Client: What is the target?

Consultant: It is the ferredoxin subunit of a naphthalene or anthranilate 1,2-dioxygenase system from Alcaligenaceae. The site consists mostly of strands, bordered by loops and short helical stretches.

Client: Here is the target sequence: MTPPDDWREACLSNDLPEAGTLAVTLDEQVFCLYRVEGATYATADRCSHGRGSLSEGILEAHTIECPFHQGCFDIRTGAPTALPCNRPVKTYATREADGVVWLNTSPRDVAGQP

And here is the starting nanobody, numbered sequentially along its chain: QVQLVESGGGLVQAGGSLRLSCAASGFPVRTSLMYWYRQAPGKEREWVAAIYGEEGIIRYADSVKGRFTISRDNAKNTVYLQMNSLKPEDTAVYYCNVLARESPRSIREYWGQGTQVTVSA

The predicted pose of the binder on its target:
């Protein structure tokens, strides 16, 4: 299988430190990238429950908190982790190779995912 | 203000060579992710080559490996694409593209205006 056309280099590995967040704009769409325990993750940057940017929020373990306390999300699944938020954020596949973090700009399916 | 200006396009016979330049301003090419893309009429824009990071990591699309060479001159803040063994299928508008840091927590994509490359049979 050839790589899908939706894979893009998103940033250099050194642009995304451990426990860091980074907003990356590709084709006018804004993504938030994360590094936790060496692994990379990506979500939409816009908090689903409000207007906040997740890249400006607080990352603890695999949970990102919106800067206005309007939502907390598991970065691996996009699922909200605290009430009253019940709307997930989109997640995107990532991989890291040769000093670059790659992002698939097609979102993972949230419904029906294990 | 980020600006990318492509040059060096033109008409060339199949088998010939061209060298494209992308002069950049507003950011340093040495620490950015720099790309060449191309778009043929009626087709989606496709990635061609990349050079990025201080070590100058280079990548190519399979369709151009062995024929195209990306390079950069950090002192002139310019990226190049040397295109050899050109085929009619390489006919496209070629775009310079960068992912450049705009703030401590954000990186943004920018595009040049493009330069036309036409390869005649």
């Amino acid at each position: 299988m050839t790589p899908p056309d939706d894979w893009r280099e998103a940033c250099l590995s050194n642009d995304l430190p451990e426990a860091g967040t980074l907003a990356v704009t590709l084709d006018e769409q804004v993504f938030c990238l994360y590094r936790v325990e060496g692994a990379t993750y990506a979500t939409a940057d816009r908090c689903s429950h409000g207007r906040g940017s997740l890249s400006e929020g607080i990352l603890e373990a695999h949970t990102i908190e919106c800067p206005f306390h309007q939502g907390c999300f598991d970065i691996r699944t996009g699922a909200p982790t605290a009430l009253p938020c019940n709307r997930p954020v989109k997640t995107y596949a990532t991989r890291e190779a040769d000093g670059v973090v790659w992002l698939n700009t097609s979102p993972r399916d949230v419904a029906g995912q294990p | 203000q980020v600006q990318l200006v492509e040059s060096g396009g033109g008409l060339v016979q199949a088998g010939g060579s061209l060298r494209l330049s992308c002069a950049a301003s507003g950011f340093p090419v040495r620490t950015s992710l720099m790309y060449w893309y191309r778009q043929a009429p009626g087709k989606e824009r496709e990635w061609v080559a990349a050079i990025y990071g201080e070590e100058g990591i280079i990548r190519y699309a399979d369709s151009v490996k062995g024929r195209f060479t990306i390079s950069r001159d950090n002192a002139k803040n310019t990226v190049y694409l040397q295109m050899n063994s050109l085929k009619p299928e390489d006919t496209a508008v070629y775009y310079c593209n960068v992912l450049a840091r705009e703030s401590p927590r954000s990186i943004r994509e920018y595009w040049g205006q493009g330069t036309q490359v036409t390869v005649s049979a």

Consultant: All structures and binding effects here are computational predictions, with no experimental measurements behind them. Each step is compared with the baseline, the best design up to that point.

Client: Start with E55R in the binder's CDR2, where Glu55 has no consistent contact with the target. What happens?

Consultant: The predicted effect is positive, so Arg55 joins the baseline. It only grazes target Asp98, while binder Ile107 gains contact with target Val24. Reversing the charge probably suits this acidic neighborhood, although no salt bridge appears.

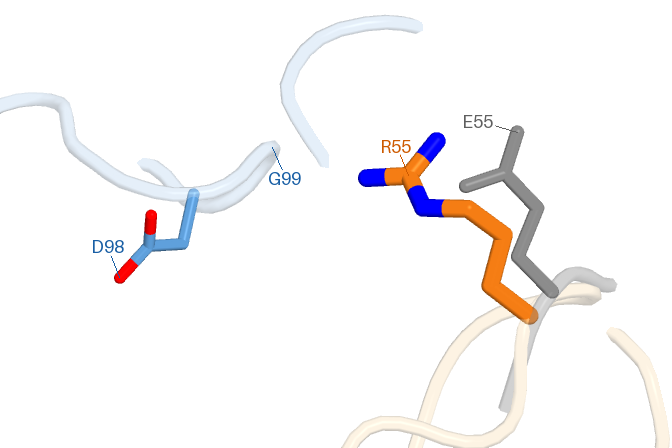
E55R near target Asp98 and Gly99, with the old side chain gray, the new one orange and target residues blue. Here and below, any dashes link polar atoms that lie close in one sampled model; some don't hold up in repeat predictions, and the text doesn't count them.

Client: In CDR1, Leu33 rests against target Glu9, Cys11 and Leu12. What about L33Q?

Consultant: That is computed to be strongly unfavorable, and the binder can no longer be placed reliably. Glutamine's polar amide is probably a poor substitute for leucine against this largely nonpolar patch.

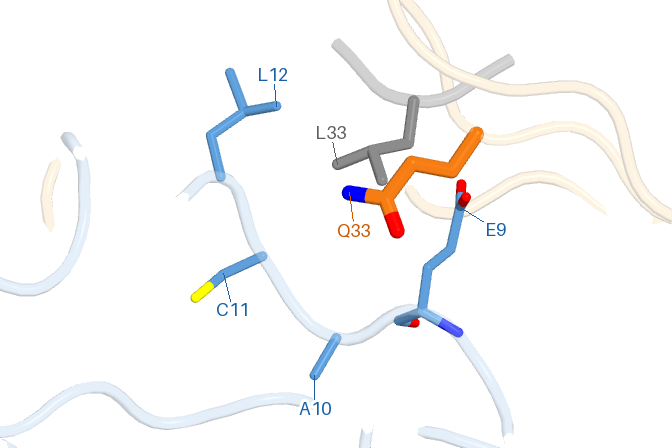
L33Q with target Glu9, Ala10, Cys11 and Leu12.

Client: Ile107 in CDR3 touches target Cys11, Asp15, Leu22 and Val24, and forms backbone hydrogen bonds with Ala23 and Thr25. How does I107S fare?

Consultant: The predicted effect is negative. Serine keeps the backbone bonds but loses the side-chain packing. Binder Leu99 reaches target Val24 and binder Arg105 forms a salt bridge with target Glu56, but these apparently cannot make up for the missing hydrophobic bulk.

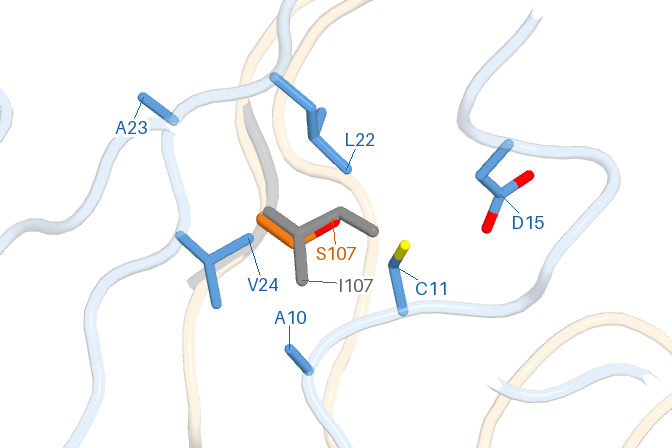
I107S with target Cys11, Asp15, Leu22 and Val24.

Client: And I107P, replacing that same isoleucine along the target strand?

Consultant: Here the predicted effect is strongly negative, with no dependable binding arrangement. Proline lacks a backbone NH and restricts the chain's shape, so it likely disrupts the strand pairing that serine preserves.

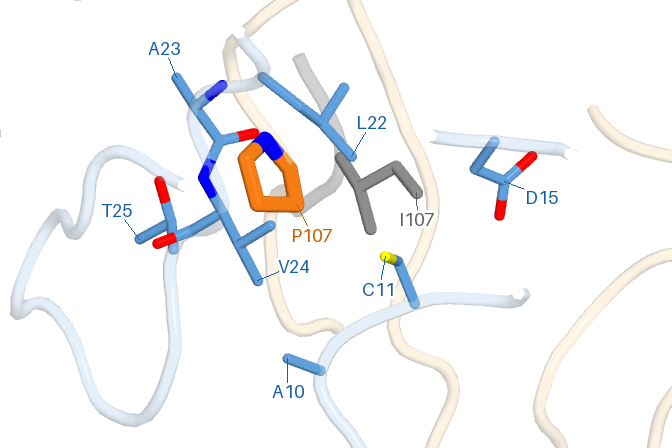
I107P overlaid on the earlier design's pose, with target Leu22, Ala23, Val24 and Thr25.

Client: Tyr35 in CDR1 lies against target Glu9. What does Y35N do?

Consultant: It is computed to be favorable and is carried forward. Asn35 hydrogen-bonds to Glu9, and binder Tyr52 gains a hydrogen bond to the backbone of target Asp98. Binder Leu33, Leu99 and Ile107 lose contact with target Cys11, Leu26 and Val24, respectively. A compact hydrogen-bond donor seems to suit the carboxylate well enough to outweigh those losses.

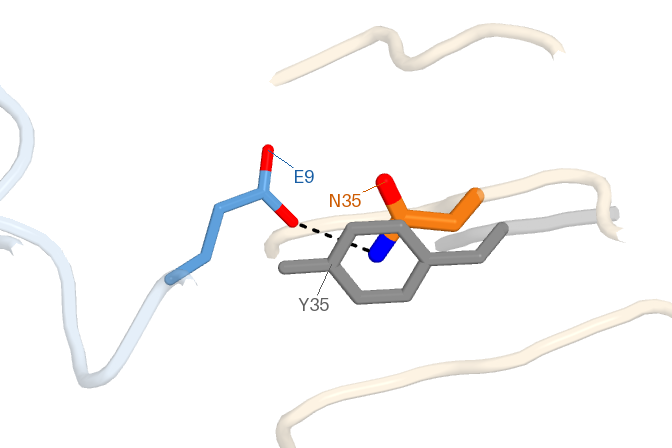
Y35N beside target Glu9.

Client: Arg59 in CDR2 forms a salt bridge with target Glu9 and leans on Trp102. How about R59H?

Consultant: The predicted effect is sharply negative, and the binder's placement becomes uncertain. Histidine is shorter and mostly neutral, so it probably cannot supply the charge that Glu9 receives from arginine.

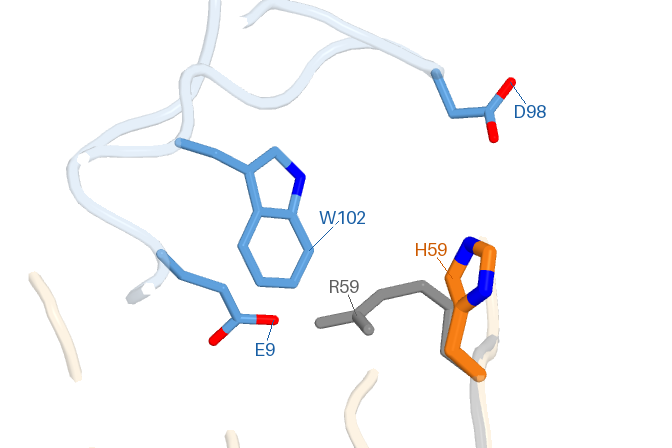
R59H overlaid on the earlier design's pose, with target Glu9, Asp98 and Trp102.

Client: Binder Leu33 now touches target Glu9 and Leu12. What comes of L33A?

Consultant: The mutation is computed to be highly unfavorable. Alanine reaches only Leu12. Binder Tyr52 comes against target Glu9 but loses its bond to Asp98, and the salt bridges from binder Arg59 to target Glu9 and binder Arg108 to target Glu28 disappear. Leucine's bulk may help seat the surrounding residues.

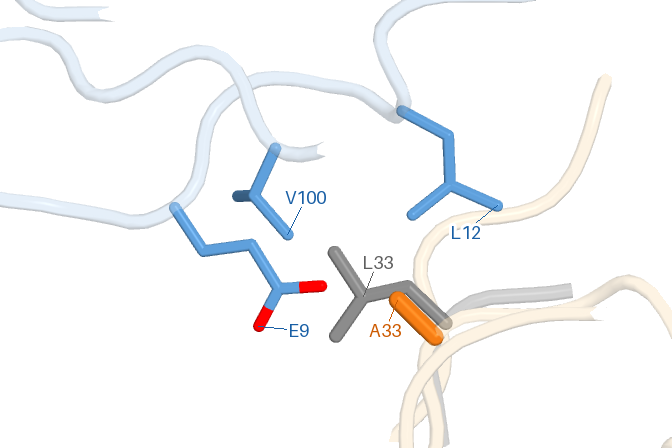
L33A with target Glu9, Leu12 and Val100.

Client: Its neighbor Ser32 only brushes target Leu12. What happens with S32D?

Consultant: There is a large negative predicted effect, and no trustworthy arrangement emerges. So light a contact explains little, but aspartate may be costly beside a leucine on an already acidic surface.

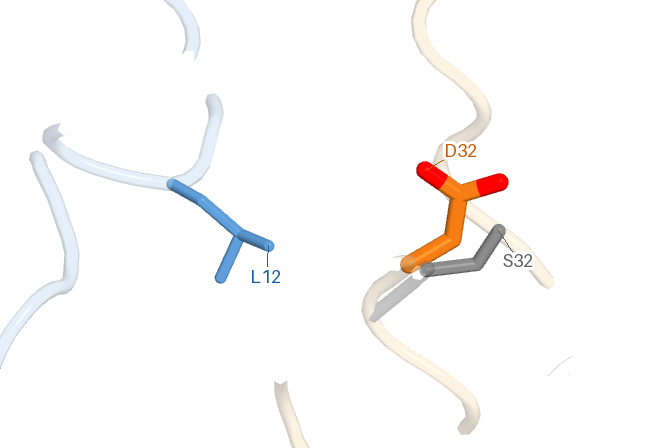
S32D overlaid on the earlier design's pose, with target Leu12.

Client: What about R59N, replacing the arginine that contacts target Glu9 and Trp102?

Consultant: It is computed to be very unfavorable. Asn59 makes no lasting contact with the target, and binder Arg108 loses its salt bridge with target Glu28. A short, neutral amide apparently lacks the reach and charge needed here.

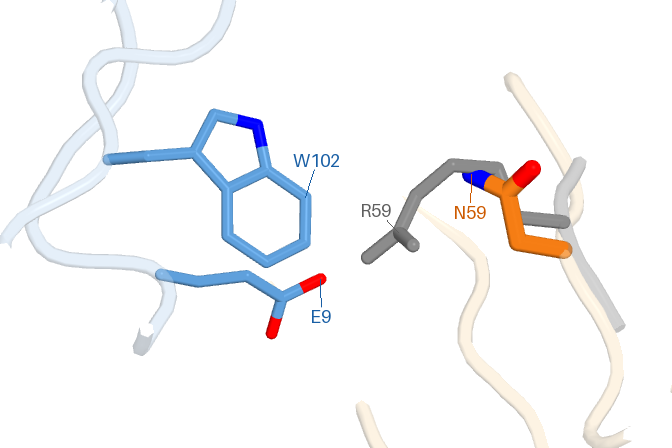
R59N with target Glu9 and Trp102.

Client: And R59S, with the same Glu9 and Trp102 contacts at stake?

Consultant: The predicted effect is negative, though less severe. Serine also fails to engage the target, which again points to the value of arginine's contacts. Why it costs less than asparagine is unclear, although no other contact is lost this time.

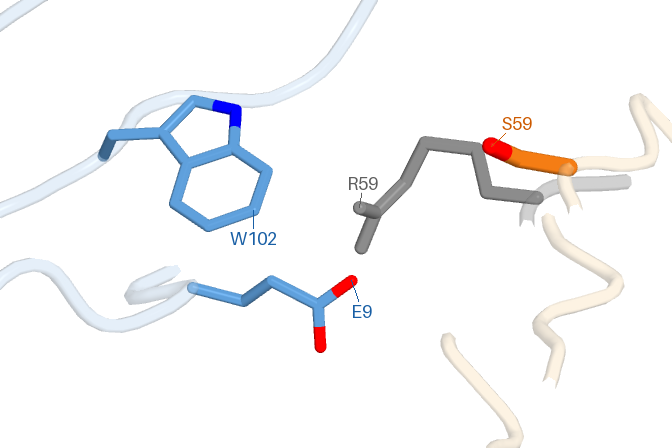
R59S with target Glu9 and Trp102.

Client: Glu109 in CDR3 forms a salt bridge with target Arg8, pairs its backbone with Thr25, touches Leu26 and sits near the similarly charged Asp27. How does E109S do?

Consultant: The predicted effect is strongly negative, leaving the binding geometry unresolved. Serine could in principle keep the backbone bond, so the likely loss is the side chain's attraction to Arg8 and its contact with Leu26.

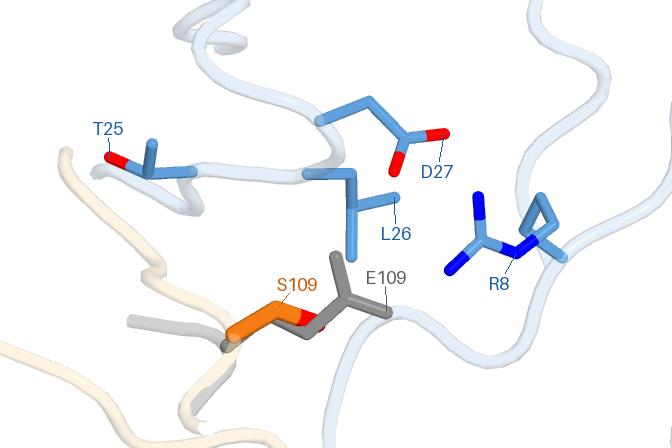
E109S overlaid on the earlier design's pose, with target Arg8, Thr25, Leu26 and Asp27.

Client: What if E109K reverses that charge between target Arg8 and Asp27?

Consultant: That too is computed to be strongly unfavorable, without a reliable placement. Lysine might complement Asp27, but it would repel Arg8. Together, the two mutations suggest that pairing with Arg8 matters more than relieving repulsion from Asp27.

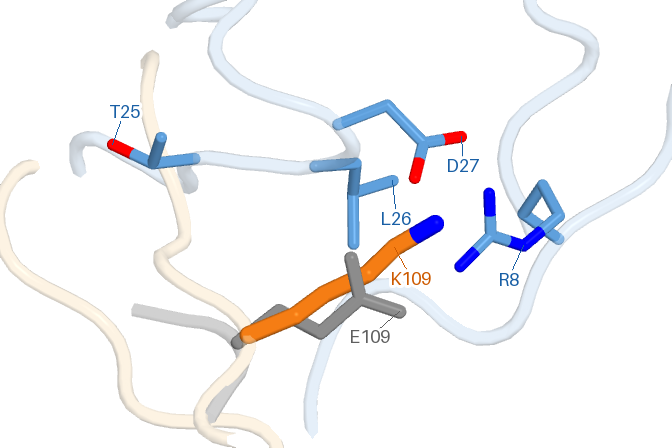
E109K overlaid on the earlier design's pose, with target Arg8, Thr25, Leu26 and Asp27.

Client: Ile57 in CDR2 has no persistent contact with the target. What does I57T bring?

Consultant: A positive predicted effect, so Thr57 enters the baseline. Threonine does not engage the target either, and the contacts leave the gain unexplained. A smaller, more polar side chain may simply suit the edge of the interface.

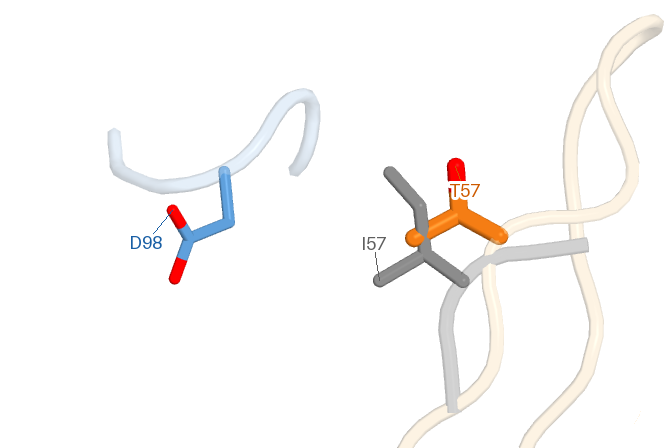
I57T with target Asp98.

Client: On this baseline, binder Leu33 touches target Glu9, Leu12 and Val100. How does L33A fare here?

Consultant: Once more it is computed to be highly unfavorable. Alanine retains only Leu12. Binder Tyr52 gains packing and a hydrogen bond with target Glu9 while giving up its bond to Asp98. That rearrangement apparently cannot replace leucine's coverage of the patch.

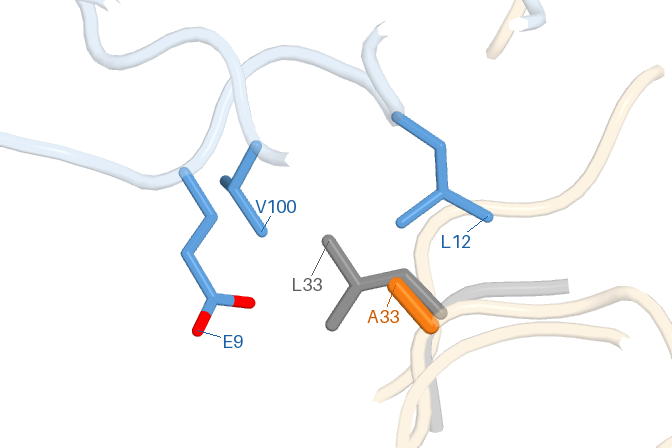
L33A with target Glu9, Leu12 and Val100.

Client: Tyr52 in CDR2 lies against target Leu12 and Val100 and hydrogen-bonds to the Asp98 backbone. What about Y52F?

Consultant: The predicted effect is markedly negative, and the complex becomes too uncertain to read contacts from. Phenylalanine keeps the ring and removes only the hydroxyl, suggesting that the bond to Asp98 helps anchor this baseline.

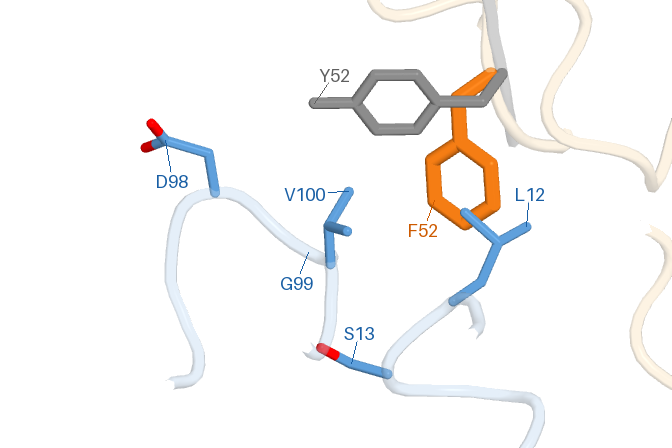
Y52F overlaid on the earlier design's pose, with target Leu12, Asp98 and Val100.

Client: Binder Arg59 now contacts the target only through its Glu9 salt bridge. What does R59T do?

Consultant: It is computed to be very unfavorable. Threonine finds no stable partner, and the binder shifts on the target. The salt bridge may therefore help fix the binder's orientation.

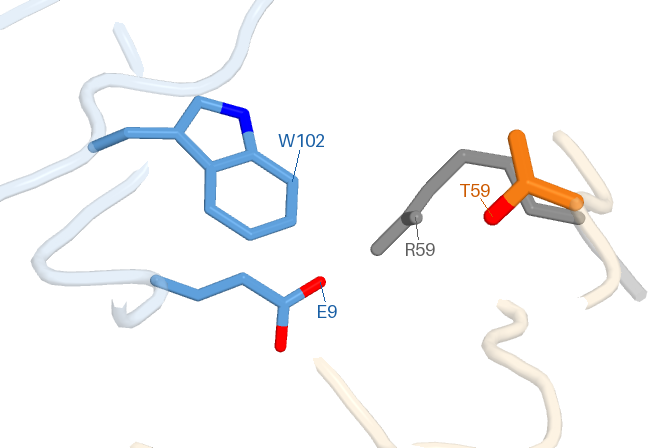
R59T with target Glu9 and Trp102.

Client: And R59D, putting an acid in place of the arginine paired with target Glu9?

Consultant: The predicted effect is strongly negative, with no convincing placement. Aspartate would remove the salt bridge and bring a negative charge toward Glu9. Every replacement tried here is shorter than arginine and lacks its dependable positive charge, so length and charge cannot be cleanly separated.

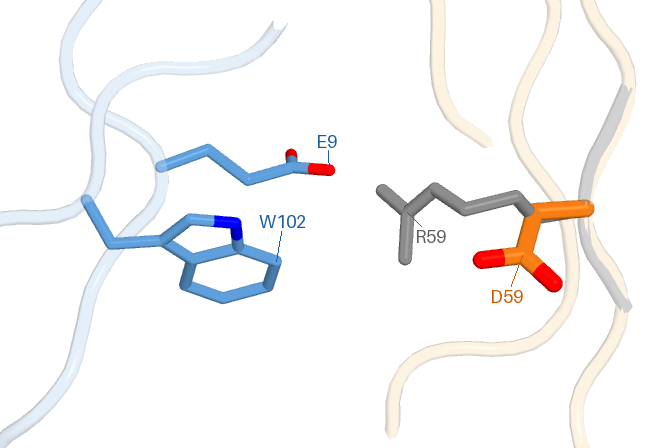
R59D overlaid on the earlier design's pose, with target Glu9 and Trp102.

Client: Leu99 in CDR3 sits against target Glu9 and Ala10. How does L99V turn out?

Consultant: It is computed to be strongly unfavorable, and where the binder sits is left in doubt. Valine is hydrophobic too, but it is shorter and branches nearer the backbone, so it may not fill the same space.

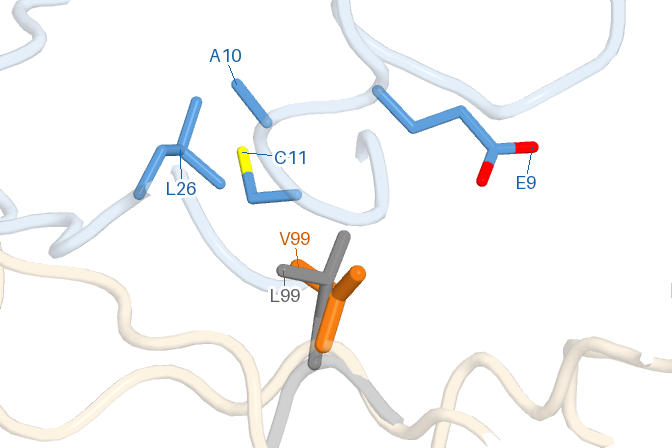
L99V overlaid on the earlier design's pose, with target Glu9, Ala10, Cys11 and Leu26.

Client: Which design is best overall?

Consultant: The one carrying E55R, Y35N and I57T. Their combined predicted effect is strongly positive relative to the start, and the interface is modelled with confidence.

Its sequence is: QVQLVESGGGLVQAGGSLRLSCAASGFPVRTSLMNWYRQAPGKEREWVAAIYGERGTIRYADSVKGRFTISRDNAKNTVYLQMNSLKPEDTAVYYCNVLARESPRSIREYWGQGTQVTVSA

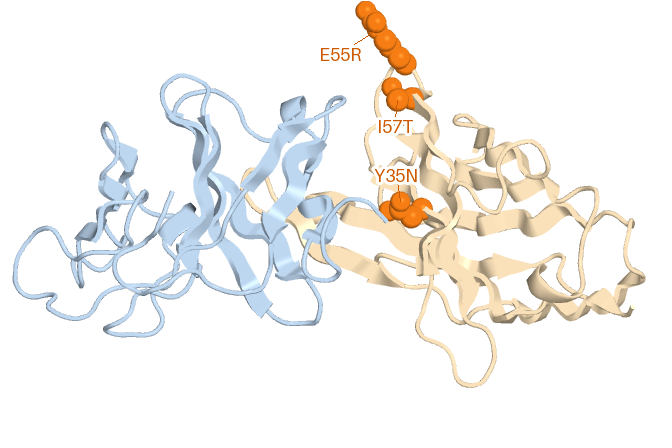
The final complex, with the target pale blue, the binder pale orange and side chains that differ from the start as orange spheres.

Client: What does this target want from a binder?

Consultant: The predictions favor two anchoring regions. Around target Glu9, they favor a long, positive side chain at binder position 59 and a compact hydrogen-bond donor at 35. Leucines at binder positions 33 and 99 cover the adjoining surface, including target Ala10, Leu12 and Val100. Binder Tyr52 adds a ring for packing and a hydroxyl for the target's Asp98 backbone.

In the other region, CDR3 pairs with the target strand at Ala23 and Thr25 through the backbones of binder Arg105, Ile107 and Glu109. The predictions favor hydrophobic bulk at 107 and an acid at 109 facing target Arg8. Binder Arg101 also forms a salt bridge with target Asp15, though no step tests it.

At the periphery, arginine is favored at binder position 55 and threonine at 57. The predictions argue against proline in the paired strand, acids at 32 or 59, shrinking either leucine, making 33 polar, removing the Tyr52 hydroxyl, or giving up the salt bridges to target Arg8 and Glu9.